# Fitting a nanobody to the loops of a Knr4/Smi1-like protein

How do you grip a surface made mostly of loops, rich in glycine, alanine, proline and leucine? Such a site offers few polar side chains, so a binder has to work largely with nonpolar patches and exposed backbone. That is the problem posed by this Knr4/Smi1-like domain-containing protein from Corynebacterium.

Target sequence: MTIMNEIPEWLTLVSVEAGKRLGLPGPLVFPPELVTLAVEGIELIELEPSWTSDFPLPEFGFLAADMVDFYDDYEFSEWIPGAWPLALDGGGGFFCLDLRAANADGEIPVVWVHASNLGWGDDEAVRVAASLADLLSPSK

Starting nanobody: QVQLVETGGGLVQPGGSLRLSCTASGFTFSVYAMTWYRQAPGKQRELVAVINFDGSYTNYTDSVRGRFTISRDNTKNMVYLQMNSLKPEDTAVYYCNVNGGNSWGQGTQVTVSS

The predicted pose of the binder on its target:
């Protein structure tokens, strides 16, 4: 398969800035599916409705270069440490990487959390996928 | 400065045991899931074990399940890999990392040989 586009500079910068915000030993390595969104310039994906009916719109509104601004503006480091925001759901919620956890293959789970209720408590963040690939892939 | 340092490797006979340690400094260790990887000569680095931030979930690659145990002590910023019933195919350099991290230390050599 021919790759026509190179990784955008902004993604490299966000990876470095995320690592700094999170206090990691180096840059945050994003899942390949997120890298694909960045390379292809995709900003919005309609999600399969099978994962929940609690959301107003089943969409993945990719934050792209704005991920760092949302992390800072919503004070993720204080309210939901270990989460990294990827996208808005179109109804006031975030889809986030959950860096506190891993699945069986070391993939990073995805959680959903409302922007006005950030946290890891029982009524706050909810796991919605075992990985970004699971969240974004159509059901087979 | 953020660092992860692996220790505890060595030479053991088949059936022996080793306990690897990973010491973390310079970051909020207790927030993150941690992984052990290994790399044998001429092979790609492979996942060995994962552990959630609080130790509540662990998992292992099939070839080590039942023989290796990952654990952590967040008060000491340590992750451990207890390796029992070692086999020659476990020979590798072992690395710890934050799950999703892209910074690799020197690792610790484990050699299983009679």
């Amino acid at each position: 398969m021919t790759i026509m586009n190179e990784i955008p500079e902004w993604l490299t910068l966000v990876s470095v800035e995320a690592g700094k915000r999170l206090g990691l030993p180096g840059p945050l390595v994003f899942p390949p599916e997120l890298v694909t969104l960045a390379v292809e310039g995709i900003e919005l994906i309609e999600l399969e409705p099978s994962w929940t009916s609690d959301f107003p719109l089943p969409e993945f509104g990719f934050l792209a270069a704005d991920m760092v601004d949302f992390y800072d503006d919503y004070e993720f480091s204080e309210w939901i440490p270990g989460a990294w925001p990827l996208a808005l759901d179109g109804g006031g919620g975030f889809f986030c990487l959950d860096l506190r956890a891993a699945n069986a293959d070391g993939e990073i789970p995805v959680v959903w959390v409302h922007a006005s209720n950030l946290g890891w408590g029982d009524d706050e963040a909810v796991r919605v996928a075992a990985s970004l690939a699971d969240l974004l892939s159509p059901s087979k | 400065q953020v660092q992860l340092v692996e220790t505890g490797g060595g030479l053991v006979q088949p059936g022996g045991s080793l306990r690897l340690s990973c010491t973390a400094s310079g970051f909020t260790f207790s927030v993150y899931a941690m992984t052990w990887y290994r790399q044998a000569p001429g092979k790609q680095r492979e996942l060995v074990a994962v552990i959630n931030f609080d130790g509540s979930y662990t998992n292992y690659t099939d070839s080590v399940r039942g023989r290796f145990t990952i654990s952590r002590d967040n008060t000491k910023n340590m992750v451990y890999l207890q390796m029992n019933s070692l086999k020659p195919e476990d020979t590798a350099v072992y690395y710890c990392n934050v799950n999703g991290g892209n910074s690799w230390g020197q690792g610790t050599q484990v050699t299983v040989s009679s």

All structures and binding outcomes here are predictions, with no measured affinities behind them. Numbering is sequential along each chain and follows no antibody scheme. Substitutions are always in the nanobody, and each mutant is built on and compared with the running best, initially the starting design.

## 1. Val98→Ala

Val98 in CDR3 rests against target Leu24 and Pro25. The mutant is expected to be a weaker binder. Alanine only grazes that pair, so lost nonpolar contact is a likely cause. Next door, binder Asn99 also switches its hydrogen bond from the backbone of target Gly106 to that of Ala101.

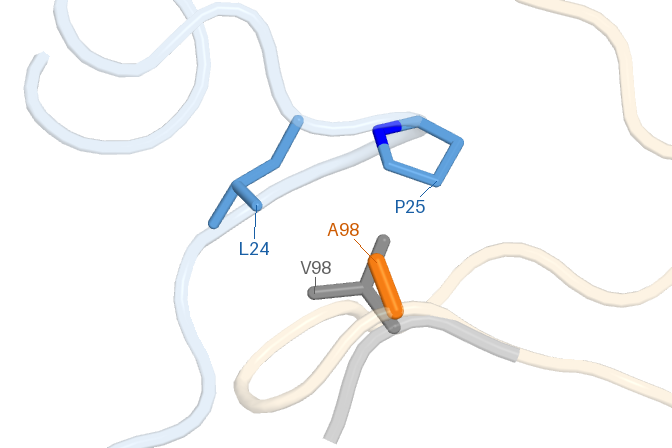
Val98→Ala beside target Leu24 and Pro25, with the old side chain gray, the new one orange and target residues blue. Dashes in these pictures mark polar contacts in a single prediction; the description keeps to bonds found in a majority of the models.

## 2. Ala33→Gly + Phe53→Gly + Tyr57→Leu

Ala33 in CDR1 and Phe53 in CDR2 pair their backbones with target Leu99 and Arg100, respectively, while Tyr57 contacts target Asn103 and Ala104. The combination is expected to reduce affinity sharply. No reliable binding pose emerges, perhaps because the glycines remove packing and loosen the paired loops.

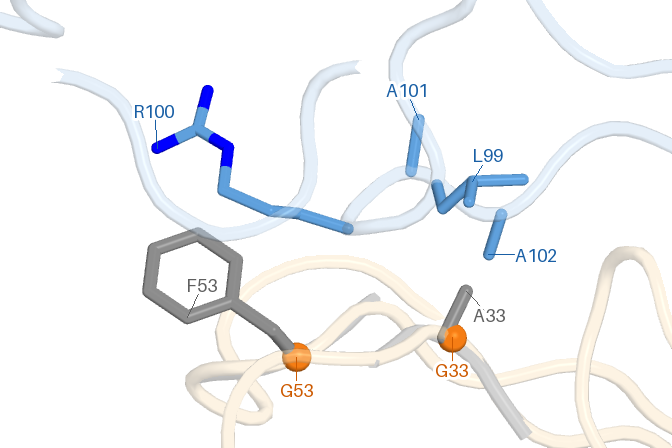
Ala33→Gly + Phe53→Gly near target Leu99 through Ala102.

## 3. Asn52→Trp + Asn59→Tyr + Asn99→Leu

Asn52 in CDR2 and Asn99 in CDR3 hydrogen-bond to the target backbone at Ala102 and Gly106, and Asn59 touches target Ala104. A much weaker binder is expected. The complex cannot be modelled with confidence; added bulk and lost hydrogen bonds are both plausible causes.

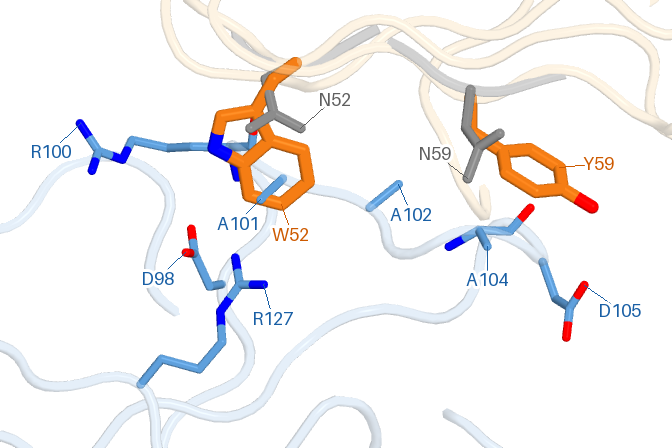
Asn52→Trp + Asn59→Tyr, laid onto the earlier design's pose, near target Ala101, Ala102 and Ala104.

## 4. Asn99→Tyr

Asn99 lies against target Gly106 and bonds to its backbone. This substitution alone is expected to reduce affinity greatly. The nanobody's placement becomes uncertain, suggesting that a ring is hard to accommodate where the small amide sits.

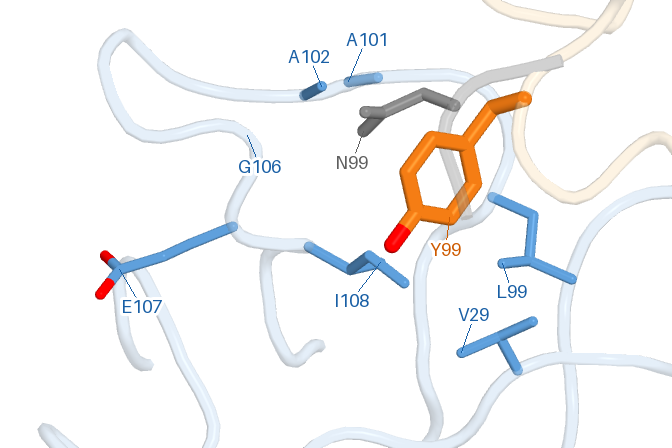
Asn99→Tyr among target Ala102, Gly106 and Ile108.

## 5. Thr28→Asn + Gly100→Ala + Asn102→Leu

Thr28 in CDR1 has no lasting target contact. In CDR3, Gly100 pairs its backbone with target Val29, which Asn102 also touches. This mutant is expected to be a stronger binder and becomes the running best.

Ala100 keeps the backbone bond, and Asn28 still lacks a steady partner. Leu102 covers target Pro27 and Val29 and adds a backbone hydrogen bond with Pro27. Leucine plausibly suits this nonpolar patch better than an amide does, though its share of the gain is not isolated.

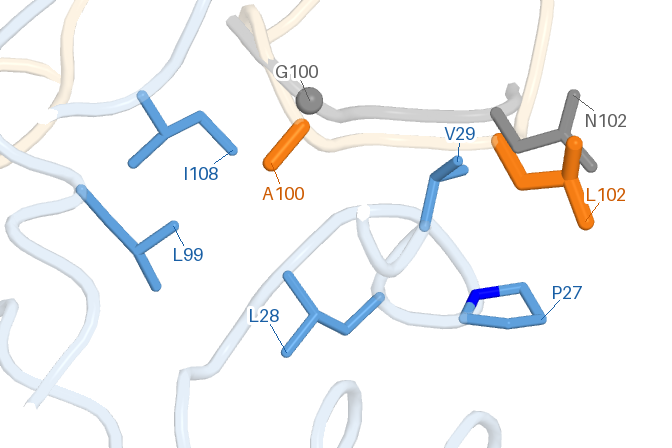
Gly100→Ala + Asn102→Leu beside target Pro27, Val29 and Leu99.

## 6. Phe27→Tyr + Tyr32→Gln + Val98→Ile

Phe27 in CDR1 lies along target Gly23 to Pro25, and Val98 meets target Leu24. Tyr32 contacts target Leu22, Leu24 and Leu99 while bonding to the Leu22 backbone. Together, the substitutions are expected to reduce affinity severely. No dependable pose remains; removing the ring from that leucine cluster is one possible reason.

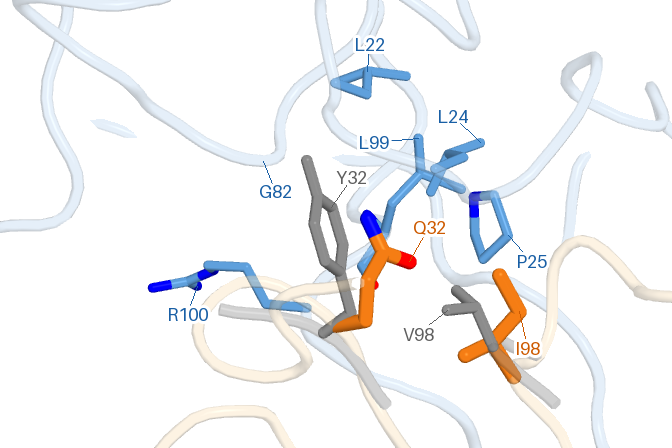
Tyr32→Gln + Val98→Ile near target Leu22, Leu24, Pro25 and Leu99.

## 7. Val31→Tyr + Gly101→Leu + Ser103→Thr

Val31 in CDR1 touches target Pro81. In CDR3, Gly101 skims target Pro27 and Val29, and Ser103 bonds to the backbone of target Pro25. The result is expected to be a far weaker binder.

Tyr31 retains its contact and Leu101 reaches target Leu24 to Gly26, but binder positions 102 and 103 lose their hydrogen bonds. The extra bulk may push CDR3 out of register.

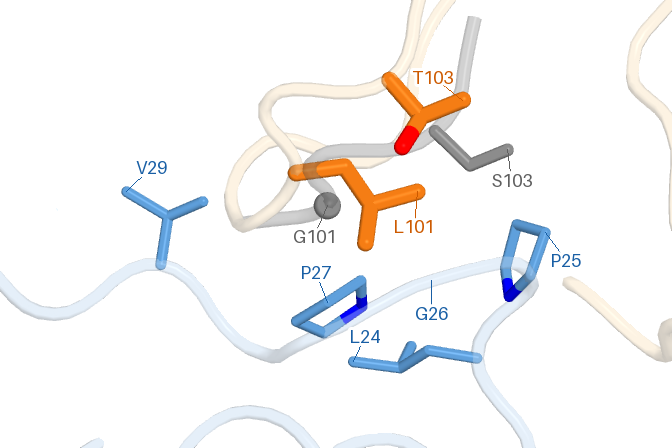
Gly101→Leu + Ser103→Thr alongside target Leu24 through Pro27 and Val29.

## 8. Tyr57→Asp + Asn59→Phe + Ala100→Asp

Tyr57 spans target Ala102 to Ala104, Asn59 touches target Ala104, and Ala100 pairs with target Val29. These changes are expected to reduce affinity.

Phe59 takes over the stretch that Asp57 leaves, but Asp100 loses its backbone bond, and binder Asn52 and Asn99 lose their hydrogen bonds too. Carboxylates are costly to strip of water and probably suit these uncharged patches poorly.

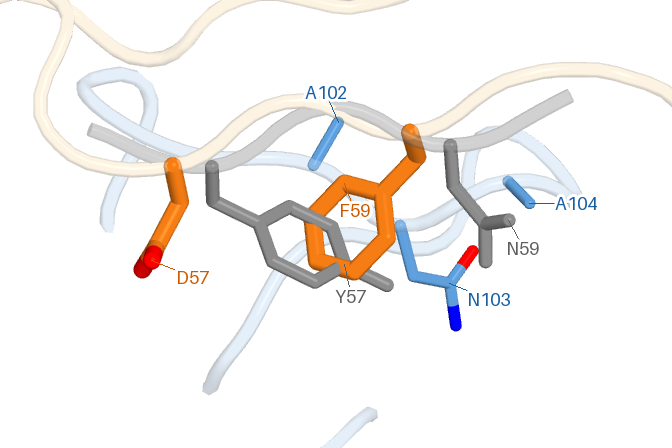
Tyr57→Asp + Asn59→Phe beside target Ala102, Asn103 and Ala104.

## 9. Val31→Trp

Val31 sits against target Pro81. Affinity is expected to stay about the same, and the running best keeps valine. Tryptophan touches the same proline, while binder Ser103 loses its bond to target Pro25. There seems to be room for a large ring, but no net reward.

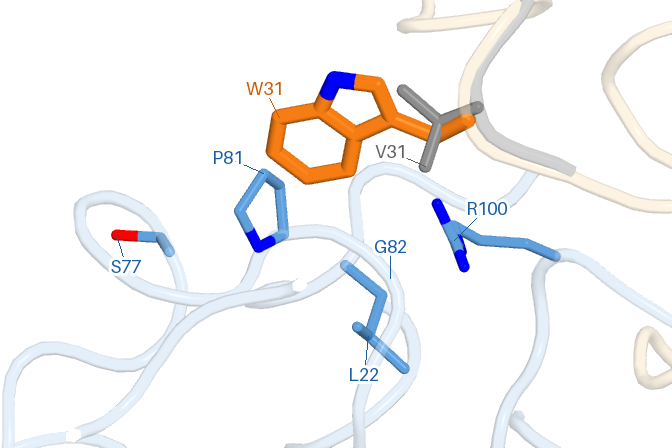
Val31→Trp near target Pro81, Gly82 and Arg100.

## 10. Tyr32→Leu

Tyr32 nestles among target Leu22, Leu24 and Leu99. With leucine there, the nanobody is expected to be a much weaker binder. Leu32 still reaches target Leu24 and Leu99 but loses both the packing and the hydrogen bond at Leu22. Hydrophobicity alone apparently cannot replace tyrosine's reach and hydroxyl.

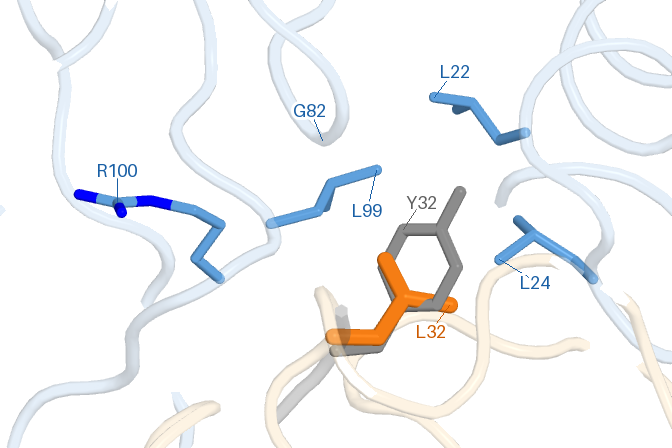
Tyr32→Leu among target Leu22, Leu24 and Leu99.

## 11. Asn52→Gly

Asn52 leans on target Ala101 and bonds to the backbone of target Ala102. Removing its side chain is expected to reduce affinity markedly. Glycine loses both interactions and merely brushes target Arg100, which suggests that the amide anchors CDR2.

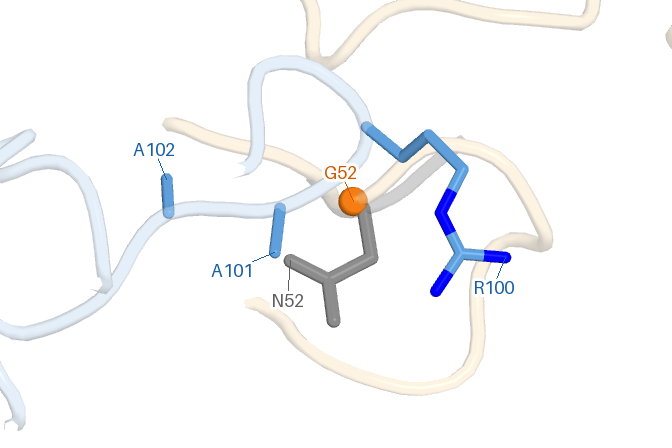
Asn52→Gly beside target Arg100, Ala101 and Ala102.

## 12. Val31→Leu + Phe53→Gly + Asn99→Tyr

The original residues contact target Pro81, Arg100 and Gly106, respectively. This mutant is expected to be a far weaker binder.

Leu31 gains contacts and Tyr99 still bonds to target Gly106. However, Gly53 has no ring to lay against target Arg100, and binder Ala33 loses its backbone pairing with target Leu99 and Arg100. The new contacts probably cannot offset that disruption.

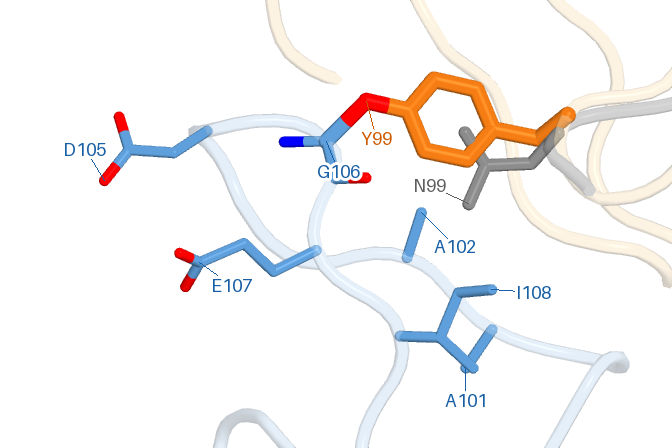
Asn99→Tyr near target Ala102, Asp105 and Gly106.

## 13. Val31→Ile

Val31 has target Pro81 as its partner. Isoleucine is expected to enhance affinity and joins the running best. It touches the same proline, while binder Leu102 loses its packing against target Pro27, so the contacts do not explain the gain. A snugger local fit is possible.

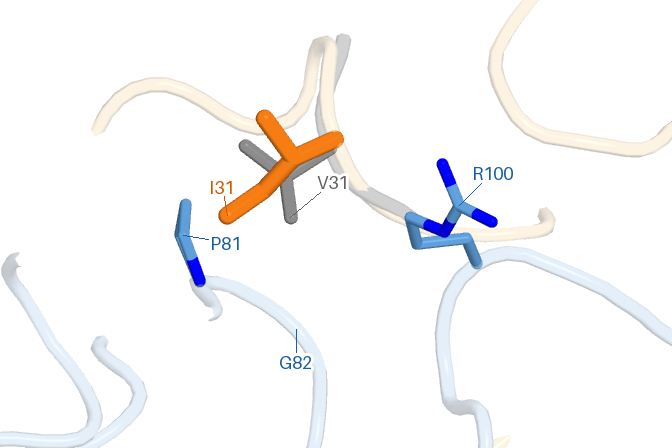
Val31→Ile beside target Pro81, Gly82 and Arg100.

## 14. Asn99→Ala

Asn99 now touches target Ala102 and Gly106, bonding to the latter's backbone. The alanine mutant is expected to be a weaker binder. It makes only glancing contacts and no hydrogen bond, so small size alone seems insufficient here.

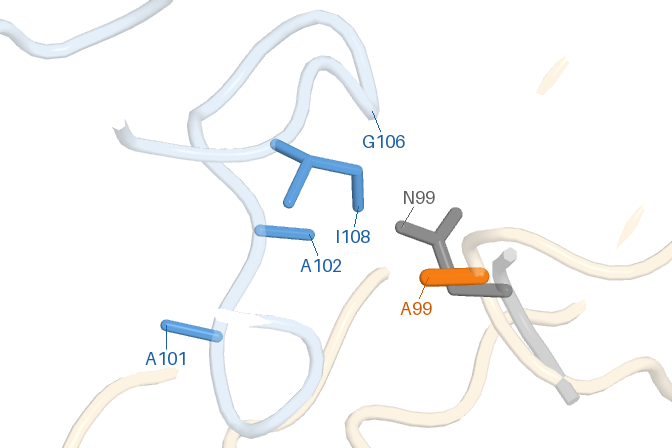
Asn99→Ala near target Ala102, Gly106 and Ile108.

## 15. Asn28→His + Phe53→Tyr + Val98→Ala

Asn28 has no steady partner, Phe53 lies against target Arg100, and Val98 meets target Leu24 and Pro25. The trio is expected to enhance affinity and is carried forward as the running best.

His28 hydrogen-bonds to the backbone of target Leu22 and Gly23. Tyr53 keeps phenylalanine's interactions and adds a hydrogen bond to target Arg100. Ala98 retains only target Pro25. Since that substitution is unfavorable alone in mutant 1, the new bonds may outweigh its cost, or the smaller residue may let CDR1 settle differently.

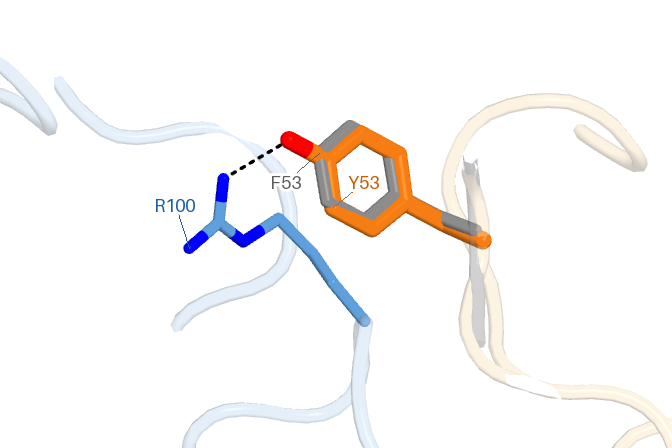
Phe53→Tyr beside target Arg100.

## 16. Tyr53→Gln + Ala98→Val + Asn99→Val

Tyr53 engages target Arg100, Ala98 touches target Pro25, and Asn99 bonds to target Gly106. A much weaker binder is expected from this set.

Val98 regains target Leu24 and Val99 finds target Leu99 and Ile108. Yet the Gly106 bond, the extra Arg100 bond and the bonds from binder His28 all disappear. Trading them for nonpolar contact looks like a poor exchange.

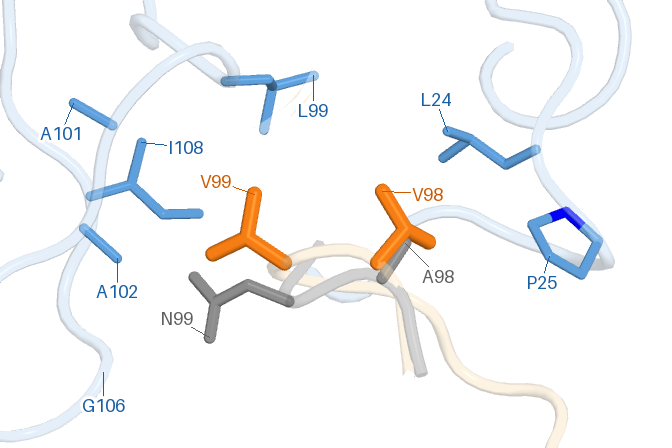
Ala98→Val + Asn99→Val near target Leu24, Pro25, Gly106 and Ile108.

## 17. Ala33→Trp + Asn52→Lys + Leu102→Val

Ala33 and Asn52 both sit against target Ala101, while Leu102 covers target Val29. These substitutions are expected to reduce affinity drastically. No convincing pose is found, possibly because large side chains at 33 and 52 keep the two backbones apart.

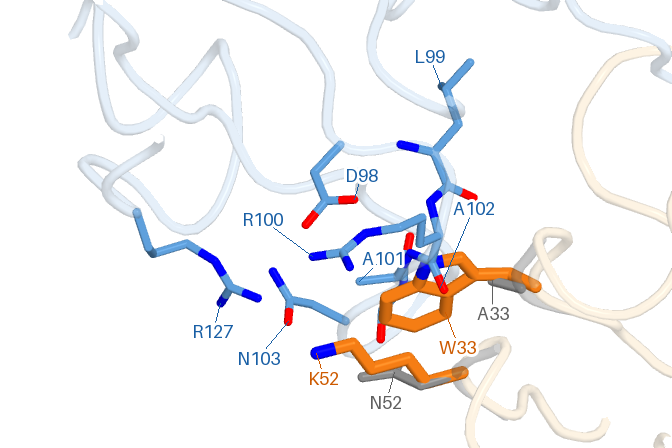
Ala33→Trp + Asn52→Lys, laid onto the earlier design's pose, near target Leu99 through Asn103.

## 18. Tyr32→Trp + Tyr57→Asp + Leu102→Gln

Tyr32 contacts the target's leucine cluster and Gly82, Tyr57 rests on target Ala102 and Asn103, and Leu102 meets target Val29. The mutant is expected to be a far weaker binder. Its pose is too uncertain to read, but crowding at 32 and polar groups on nonpolar patches could both contribute.

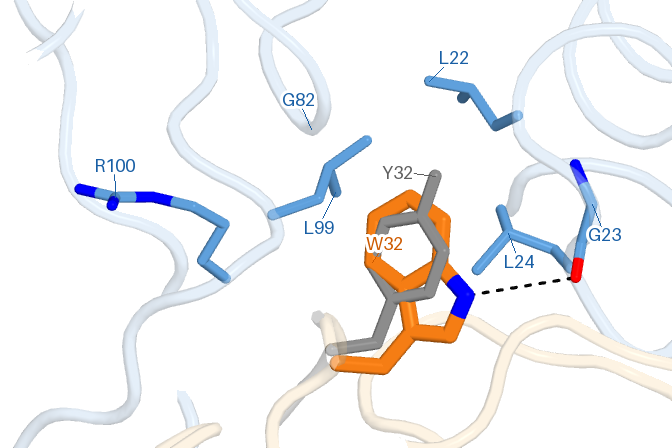
Tyr32→Trp among target Leu22, Leu24, Gly82 and Leu99.

## What this target wants from a binder

The best design overall is mutant 15: QVQLVETGGGLVQPGGSLRLSCTASGFHFSIYAMTWYRQAPGKQRELVAVINYDGSYTNYTDSVRGRFTISRDNTKNMVYLQMNSLKPEDTAVYYCNANAGLSWGQGTQVTVSS

It carries Thr28→His + Val31→Ile + Phe53→Tyr + Val98→Ala + Gly100→Ala + Asn102→Leu. Its interface is confidently modelled, and it is expected to be a much stronger binder than the starting nanobody.

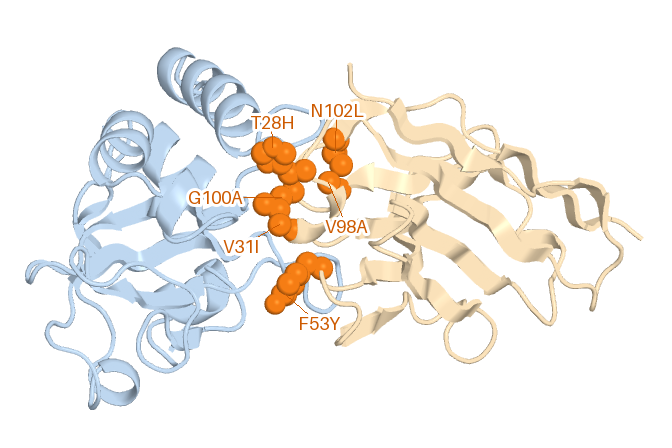
The whole final complex, with the target pale blue, the binder pale orange and side chains that differ from the start as orange spheres.

The predictions favor hydrogen bonds to the target's loop backbone, supported by close nonpolar packing. Single substitutions give the clearest evidence: keep binder Tyr32 in the leucine cluster, and keep the compact amides of Asn52 and Asn99 against target Ala102 and Gly106. At binder position 31, isoleucine is preferred beside target Pro81, while tryptophan is merely tolerated.

Combined substitutions give less direct support to His28 near target Leu22 and Gly23, Tyr53 against target Arg100, and Ala100 and Leu102 by target Val29. They also suggest retaining a small Ala33 and an aromatic Tyr57. Ala98 appears in an improved design only alongside His28 and Tyr53.

The predictions disfavor replacing Tyr32, Asn52 or Asn99 with any residue tried. More tentatively, they argue against glycine at binder positions 33 and 53, bulk at 33 and 101, and aspartate at 57 and 100. Extra contact generally fails to help when it costs hydrogen bonds to the target's backbone.